# Mutating a minibinder against a YjbQ family protein

The target was a YjbQ family protein from Thermoprotei.

Target sequence: MRILKQEDFFIVTHGPTKLFDITERVAEIAKDIDIGLVNVFSKGSTGGLVVLPRDSNTIENYEKDLWKLIPIYGWRHPGNAYAHLRSSLIGTSINVIVEKGKLLLPPRNGIFFLENQFTNARRRHILVTIIVE

Starting binder sequence: GQERHRRILNAMYEEARKPLLPEQARVYRQAIDDFLNGTDGGEDAAETDETPEEKFARFVRLATEFYERNVEHLRELQQ

Structure prediction before any mutation:
Amino acid sequence: MRILKQEDFFIVTHGPTKLFDITERVAEIAKDIDIGLVNVFSKGSTGGLVVLPRDSNTIENYEKDLWKLIPIYGWRHPGNAYAHLRSSLIGTSINVIVEKGKLLLPPRNGIFFLENQFTNARRRHILVTIIVE
Amino acid sequence: GQERHRRILNAMYEEARKPLLPEQARVYRQAIDDFLNGTDGGEDAAETDETPEEKFARFVRLATEFYERNVEHLRELQQ
């Protein structure tokens, strides 16, 4: 197995608790790969990566439910502890198979960046690594 | 200008803190202060072509959503 390519890109985000669809950005990088493993990595500890259905109701419900599961208050470390906890539970890296230039995702799903930090304009660095045989 | 933005955000805080828990209000206050001081992105702040008024409008939307989500969450806990 070897790294065939590694590319990066930036997105501008706002939060807290907002999802940003990055599926097409990742798909473009992987479009010429016959078969491989696509690693997507967010370079930071206050953002996350998740695969979800792309419909607005699912996205809105996920954002709302995260407020219940890991609220922004009650943590021992003050400040942005909520953002670090959410990011560590969800994960900052995902793996997706590419086959015949298509990401093998569940039907109507996409890859999303989750902005956990309360921020108005944040530049987020996404790294895509494709491993092949 | 900047004085108008400060007055509006301070007024929003004074109303929002009433139903919020103290810790939620502190997060809200910190976010306002970070925005007004130009530090709301930290070392990873995005450079944008937005005008000051456009940045302000987006921040107001974010702060409003923060408030609404926290009030909704607290209401649900009472059920």

Nothing here was measured: all structures and effects on binding came from a structure prediction model.

## Mutant 1: V27->I

Carrying V27->I, the binder was predicted to bind far more weakly than the starting design. V27, in the binder's second helix, had packed against target I72. Isoleucine adds only a methylene group, yet the model could no longer place the binder reliably, and the contacts did not reveal why.

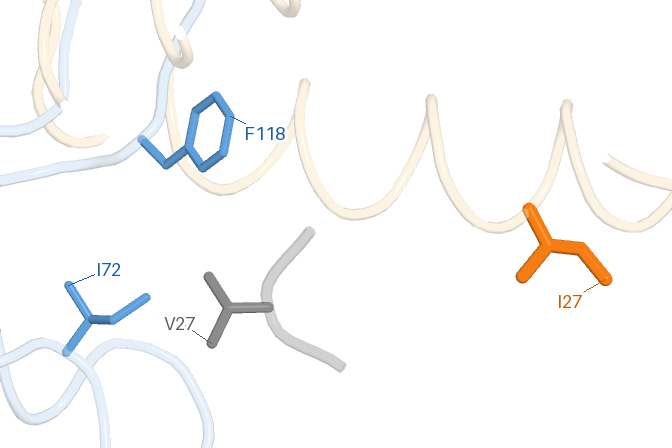
V27->I overlaid on the earlier pose near target I72 and F118, with the old side chain gray, the new one orange and target residues blue. Only one of the repeated predictions is pictured each time, with dashes for its possible hydrogen bonds; a bond that most other predictions lack is treated as absent in the text.

## Mutant 2: N70->L

Under N70->L, predicted affinity fell sharply. N70, in the binder's third helix, had rested on target W67. Leucine might seem a natural partner for tryptophan, but no dependable complex emerged. The amide's shape or polarity may have mattered here.

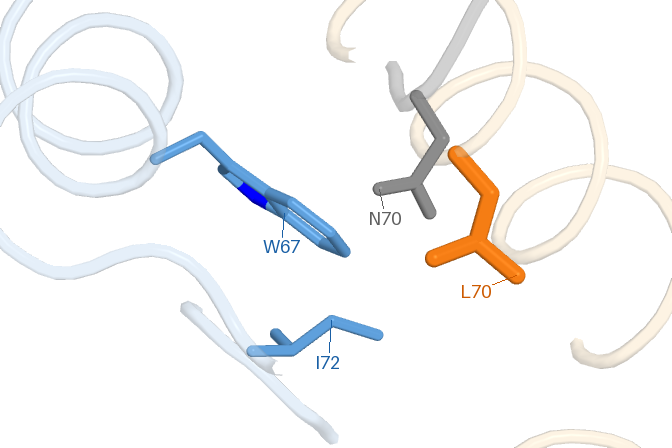
N70->L beside target W67 and I72.

## Mutant 3: V27->I and E72->Q

The pair V27->I and E72->Q was predicted to be strongly affinity-reducing. Binder E72, in the third helix, had made no steady contact with the target. Removing its charge did not rescue the isoleucine near target I72, and the binding mode remained uncertain.

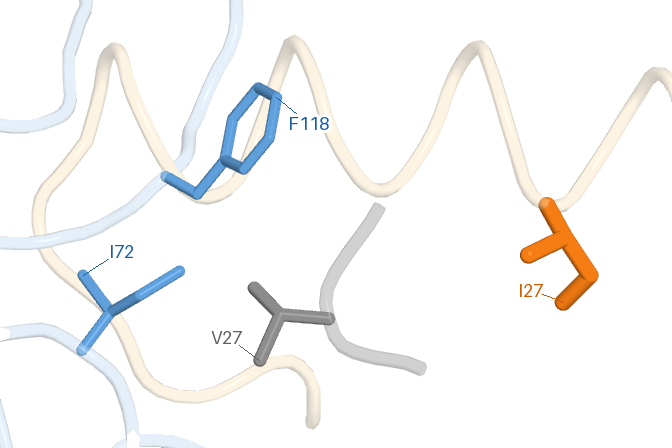
V27->I overlaid on the earlier pose near target I72 and F118.

## Mutant 4: F59->L and H73->Q

When introduced together, F59->L and H73->Q severely impaired predicted binding. In the binder's third helix, F59 had packed on target N120 and hydrogen-bonded to it through the backbone, while H73 had packed and hydrogen-bonded with target Y73. Both mutations removed a flat ring, and either could explain the failure to find a credible pose.

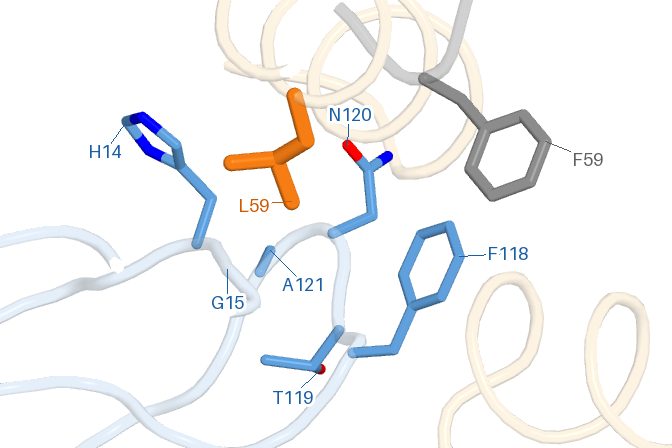
F59->L overlaid on the earlier pose, with target H14, G15 and F118 to A121.

## Mutant 5: E23->L and D44->T

With E23->L and D44->T, the binder was much poorer in predicted binding and had no trustworthy pose. Binder E23, in the second helix, had packed on target Y73 and hydrogen-bonded to the backbone of target G74. The binder's loop residue D44 had formed a salt bridge with target R122 and a backbone hydrogen bond with target R123. Leucine cannot make a side-chain hydrogen bond and threonine cannot make a salt bridge, so either loss may have counted.

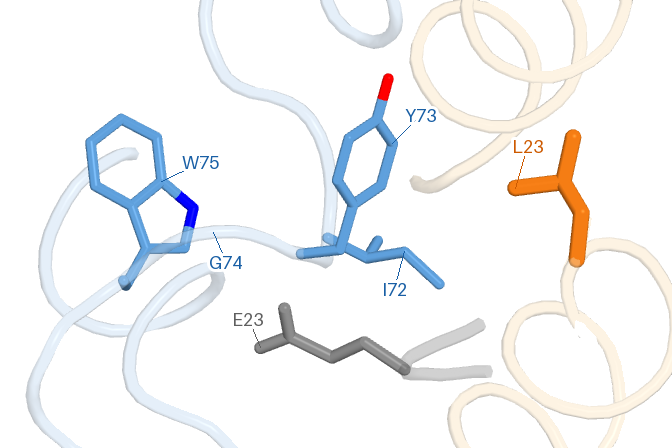
E23->L overlaid on the earlier pose near target I72, Y73, G74 and W75.

## Mutant 6: K55->S

Under K55->S, predicted affinity went up. K55, in the binder's third helix, had hydrogen-bonded to target N120 only through its backbone. Serine kept that bond and added one from its side chain, probably because a short hydroxyl could reach a partner already held close.

Binder D40 also gained packing on target N120 and a hydrogen bond to the backbone of target A121, and binder L62 came to rest on target G15. This mutant became the best design so far.

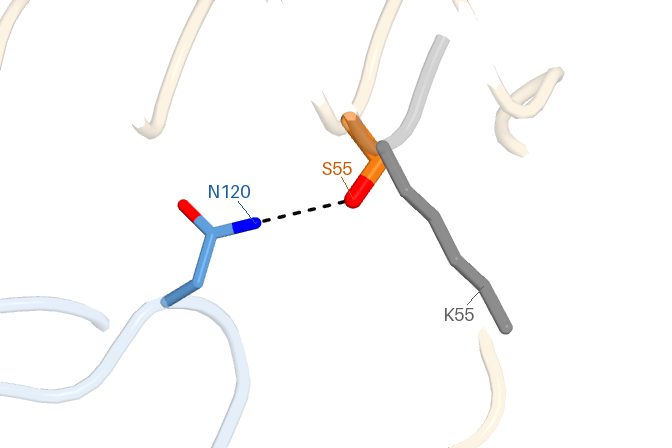
K55->S beside target N120.

## Mutant 7: V27->I and L77->V

Added to the S55 design, V27->I and L77->V were predicted to be affinity-enhancing, and both were carried forward. Binder I27 packed on target I72 and Y82, as valine had in that design. Binder V77, like the leucine before it in the third helix, only grazed target Y73.

These contacts did not explain the gain. V27->I had fared badly in the starting design, so its effect apparently depended on context, whether S55, V77 or both.

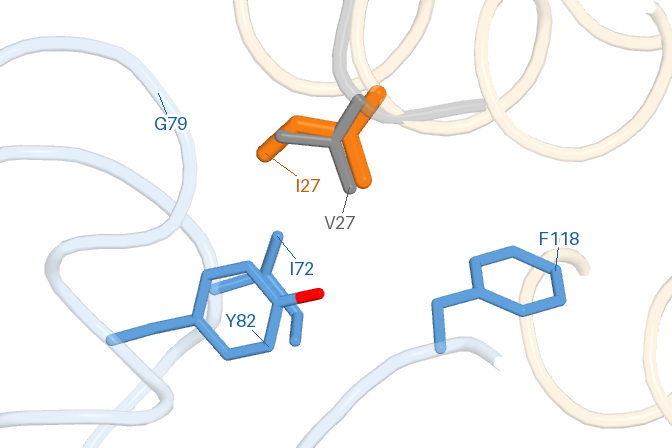
V27->I among target I72, G79, Y82 and F118.

## Mutant 8: L21->F and E65->D

Introducing L21->F and E65->D impaired predicted binding, and neither was kept. At binder loop position 21, phenylalanine packed on target Y73 as leucine had. In the binder's third helix, E65 had formed a salt bridge with target K18, which the shorter aspartate scarcely reached. That was a plausible cause, although binder D44 also lost its packing on target R122.

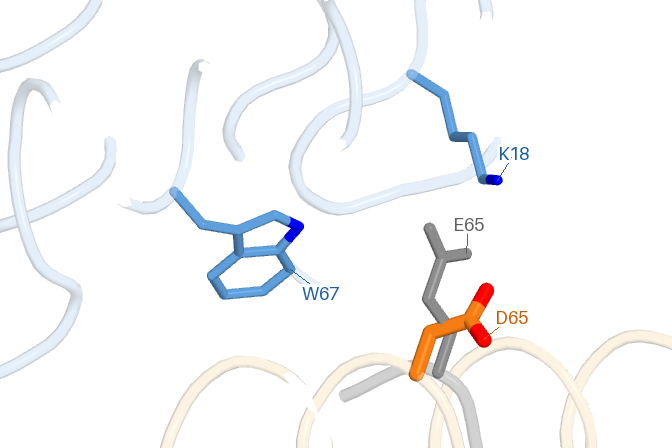
E65->D near target K18 and W67.

## Mutant 9: Q24->E and E65->K

Carrying Q24->E and E65->K, the binder was predicted to be far weaker than the best design so far. Q24, in the binder's second helix, had packed on target Y73, whereas glutamate only brushed target I72 and Y73. Binder K65 replaced the salt bridge to target K18 with a like charge and made no steady contact. Both mutations loosened contacts, so their effects could not be separated.

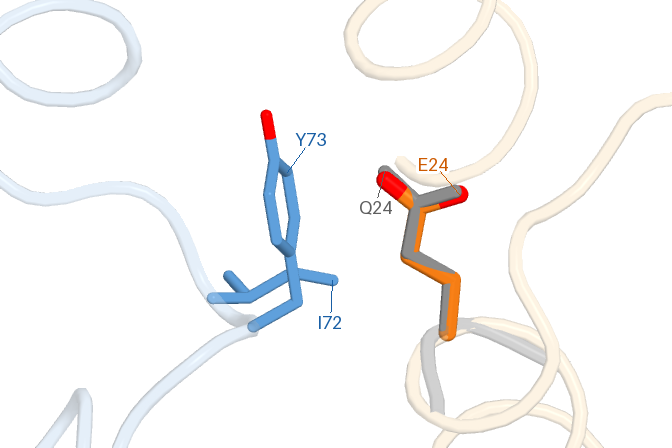
Q24->E near target I72 and Y73.

## Mutant 10: A63->G and R69->Q

Under A63->G and R69->Q, computed affinity dropped steeply and the pose became unreliable. In the binder's third helix, A63 had lightly touched target F118, and R69 had packed on target W67 close to the like-charged target K64. Any relief of repulsion was perhaps outweighed by poorer packing or by glycine's tendency to destabilize helices.

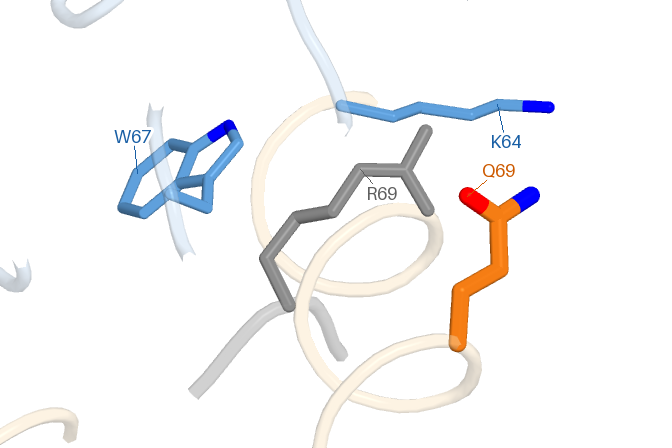
R69->Q overlaid on the earlier pose near target K64 and W67.

## Mutant 11: L74->V and E76->L

The predictions marked L74->V with E76->L as strongly affinity-reducing. Near the end of the binder's third helix, L74 and E76 had only skimmed target Y73 and K68, respectively. Such faint contacts did not explain why the model could not settle on a complex. Valine's low helix propensity and the loss of an acid near a lysine were both possible causes.

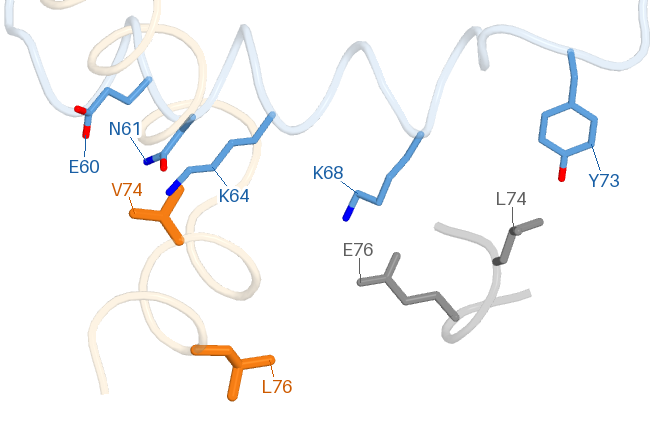
E76->L and L74->V overlaid on the earlier pose, with target E60, N61, K64, K68 and Y73.

## Mutant 12: L21->D and E76->D

In this binder, L21->D and E76->D greatly impaired predicted binding. Binder L21 had packed on target Y73, but aspartate, a poor match for an aromatic face, hardly touched it. Shortening binder E76 removed its faint contact with target K68, and binder F59 lost its packing on target F118.

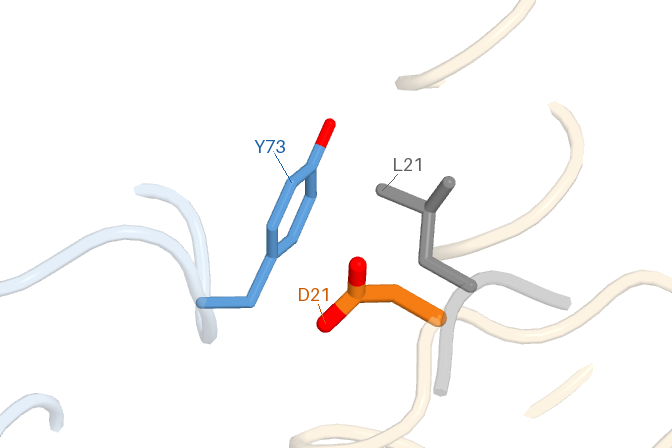
L21->D beside target Y73.

## Mutant 13: D40->E and R69->L

With D40->E and R69->L, the binder fell far below the best design so far in predicted binding. The binder's loop residue D40 had hydrogen-bonded to target T119 and the backbones of target N120 and A121. Glutamate kept only the contacts with N120, and binder A46 lost its backbone bond to target A121.

Binder L69 still packed on target W67, without the like charge near target K64. This pointed to the overlong acid as the likelier cause, though it was not tested alone.

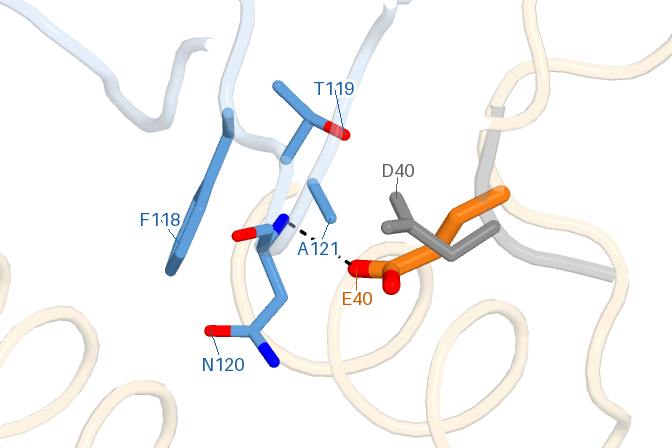
D40->E beside target F118, T119, N120 and A121.

## Mutant 14: D44->W

Under D44->W, predicted affinity went down drastically, and no convincing pose remained. Binder D44 had packed against target R122 and paired with its charge. Tryptophan can stack on arginine but offers no salt bridge. Like the earlier threonine, it suggested that this position needed its acid.

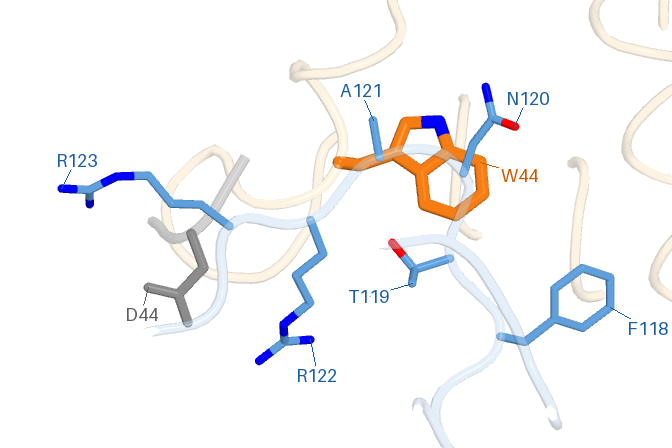
D44->W overlaid on the earlier pose beside target F118 to R123.

## Mutant 15: A46->D

A46->D was predicted to be strongly affinity-reducing. The binder's loop residue A46 had nestled against target V12, A121, R122 and R123, with a backbone hydrogen bond to A121. Aspartate lost that bond and kept only glancing contact with target A121 and R123. Binder D40 lost its own bond to target A121, and binder D44 stopped packing on target R122. Despite the nearby arginines, the site apparently suited a small nonpolar group better than an acid.

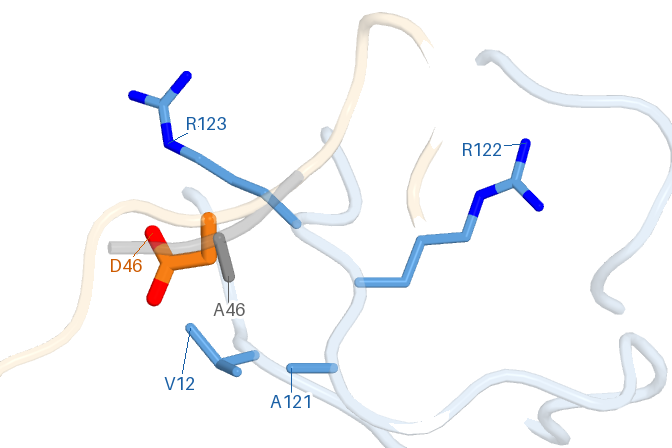
A46->D among target V12, A121, R122 and R123.

## Mutant 16: R4->E and E65->W

When introduced together, R4->E and E65->W improved predicted binding, and both were carried forward. Binder position 4, in the first helix, made no steady target contact before or after. Binder W65 gave up the salt bridge to target K18 but packed on target K18, E63, K64 and W67, and hydrogen-bonded to the backbone of target P16. Binder R26 also gained a hydrogen bond to the backbone of target G79.

The indole's broad face and NH donor plausibly repaid the lost ion pair, which neither aspartate nor lysine had replaced. A contribution from R4->E could not be excluded.

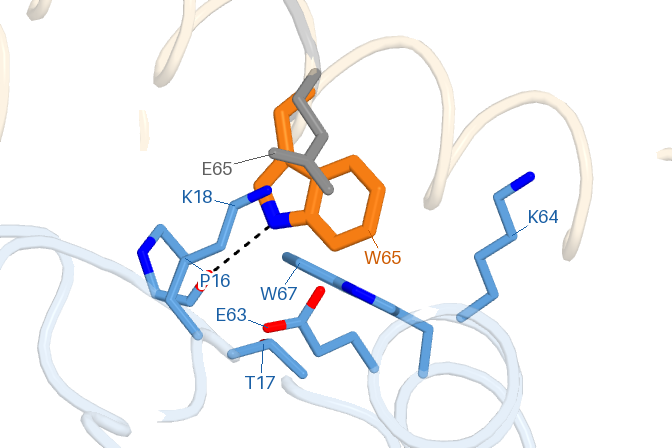
E65->W among target P16, T17, K18, E63, K64 and W67.

## Mutant 17: D40->L and W65->Y

Carrying D40->L and W65->Y, the binder was heavily impaired in predicted binding. Binder L40 still packed on target T119 and N120 but made none of aspartate's hydrogen bonds. Binder Y65 packed on target K18 and W67 and hydrogen-bonded to W67 and the backbone of target T17, but lost target P16, E63 and K64. Contacts gained elsewhere, including binder F66 on target P16, evidently did not compensate.

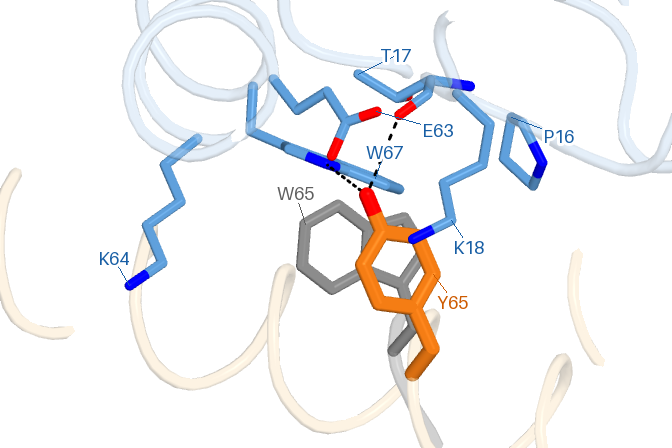
W65->Y among target P16, T17, K18, E63, K64 and W67.

## Mutant 18: R58->K and F66->I

Under R58->K and F66->I, modelled affinity declined sharply. In the binder's third helix, R58 had packed on target H14 and N120 and hydrogen-bonded to both the backbone and side chain of N120. Lysine lost H14 and the bond to that side chain. Binder I66 kept phenylalanine's contacts with target W67 and F118 but traded target I72 for P16.

Binder S55 and A46 also lost hydrogen bonds, to target N120 and A121 respectively. Either mutation could have caused the decline.

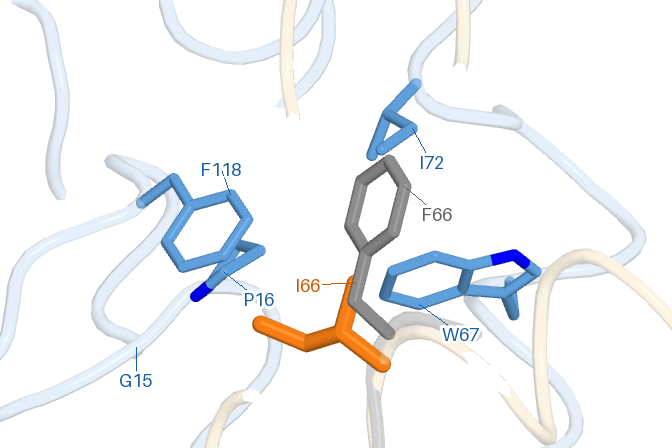
F66->I among target G15, P16, W67, I72 and F118.

## Mutant 19: R58->Q

R58->Q was predicted to be affinity-reducing and was not kept. Glutamine preserved arginine's hydrogen bonds to target N120 and its packing on target H14, but no longer packed on N120. Binder S55 again lost its side-chain bond to that residue. Together with the lysine mutant, this suggested that arginine's long, flat-ended side chain helped organize the site.

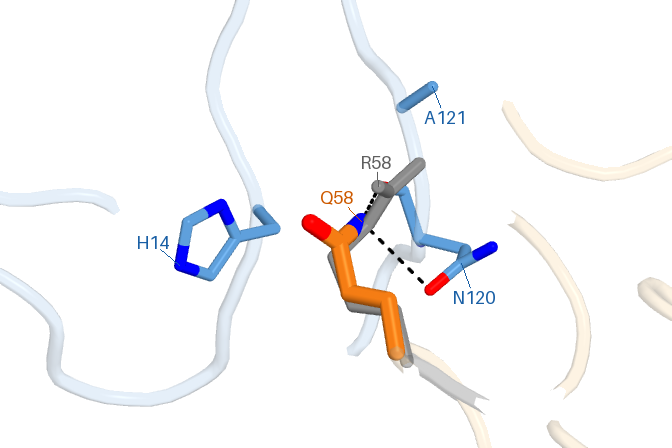
R58->Q near target H14, N120 and A121.

## The final design

The best design overall was mutant 16, carrying R4->E, V27->I, K55->S, E65->W and L77->V. It was predicted to bind far better than the start, with a confidently modelled interface.

Final binder sequence: GQEEHRRILNAMYEEARKPLLPEQARIYRQAIDDFLNGTDGGEDAAETDETPEESFARFVRLATWFYERNVEHLREVQQ

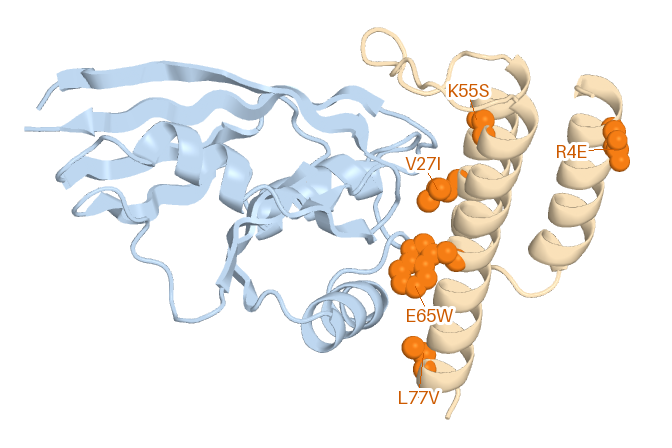
The final complex, with the target pale blue, the binder pale orange and the side chains that differ from the start as orange spheres.

## What the predictions favored for this target

Around target T119 to R123, the predictions favored precisely sized polar groups: aspartate at binder position 40, serine at 55 and arginine at 58, all bonding to target N120, with binder F59 and L62 packed alongside. They also favored an acid at binder position 44 for target R122, and a small alanine at 46.

Around target W67, I72 and Y73, they favored broad packing by binder W65, F66, R69, N70 and H73, with a hydrophobic residue at 21 and with E23 and Q24 against target Y73. Isoleucine at binder position 27 was favored only alongside S55 and V77.

The clearest things to avoid, each predicted to be harmful on its own, were leucine at binder position 70, tryptophan at 44, aspartate at 46 and glutamine at 58. Paired mutations argued less directly against new acids facing target Y73, lysine facing target K18, replacing binder D40, and glycine in the third helix.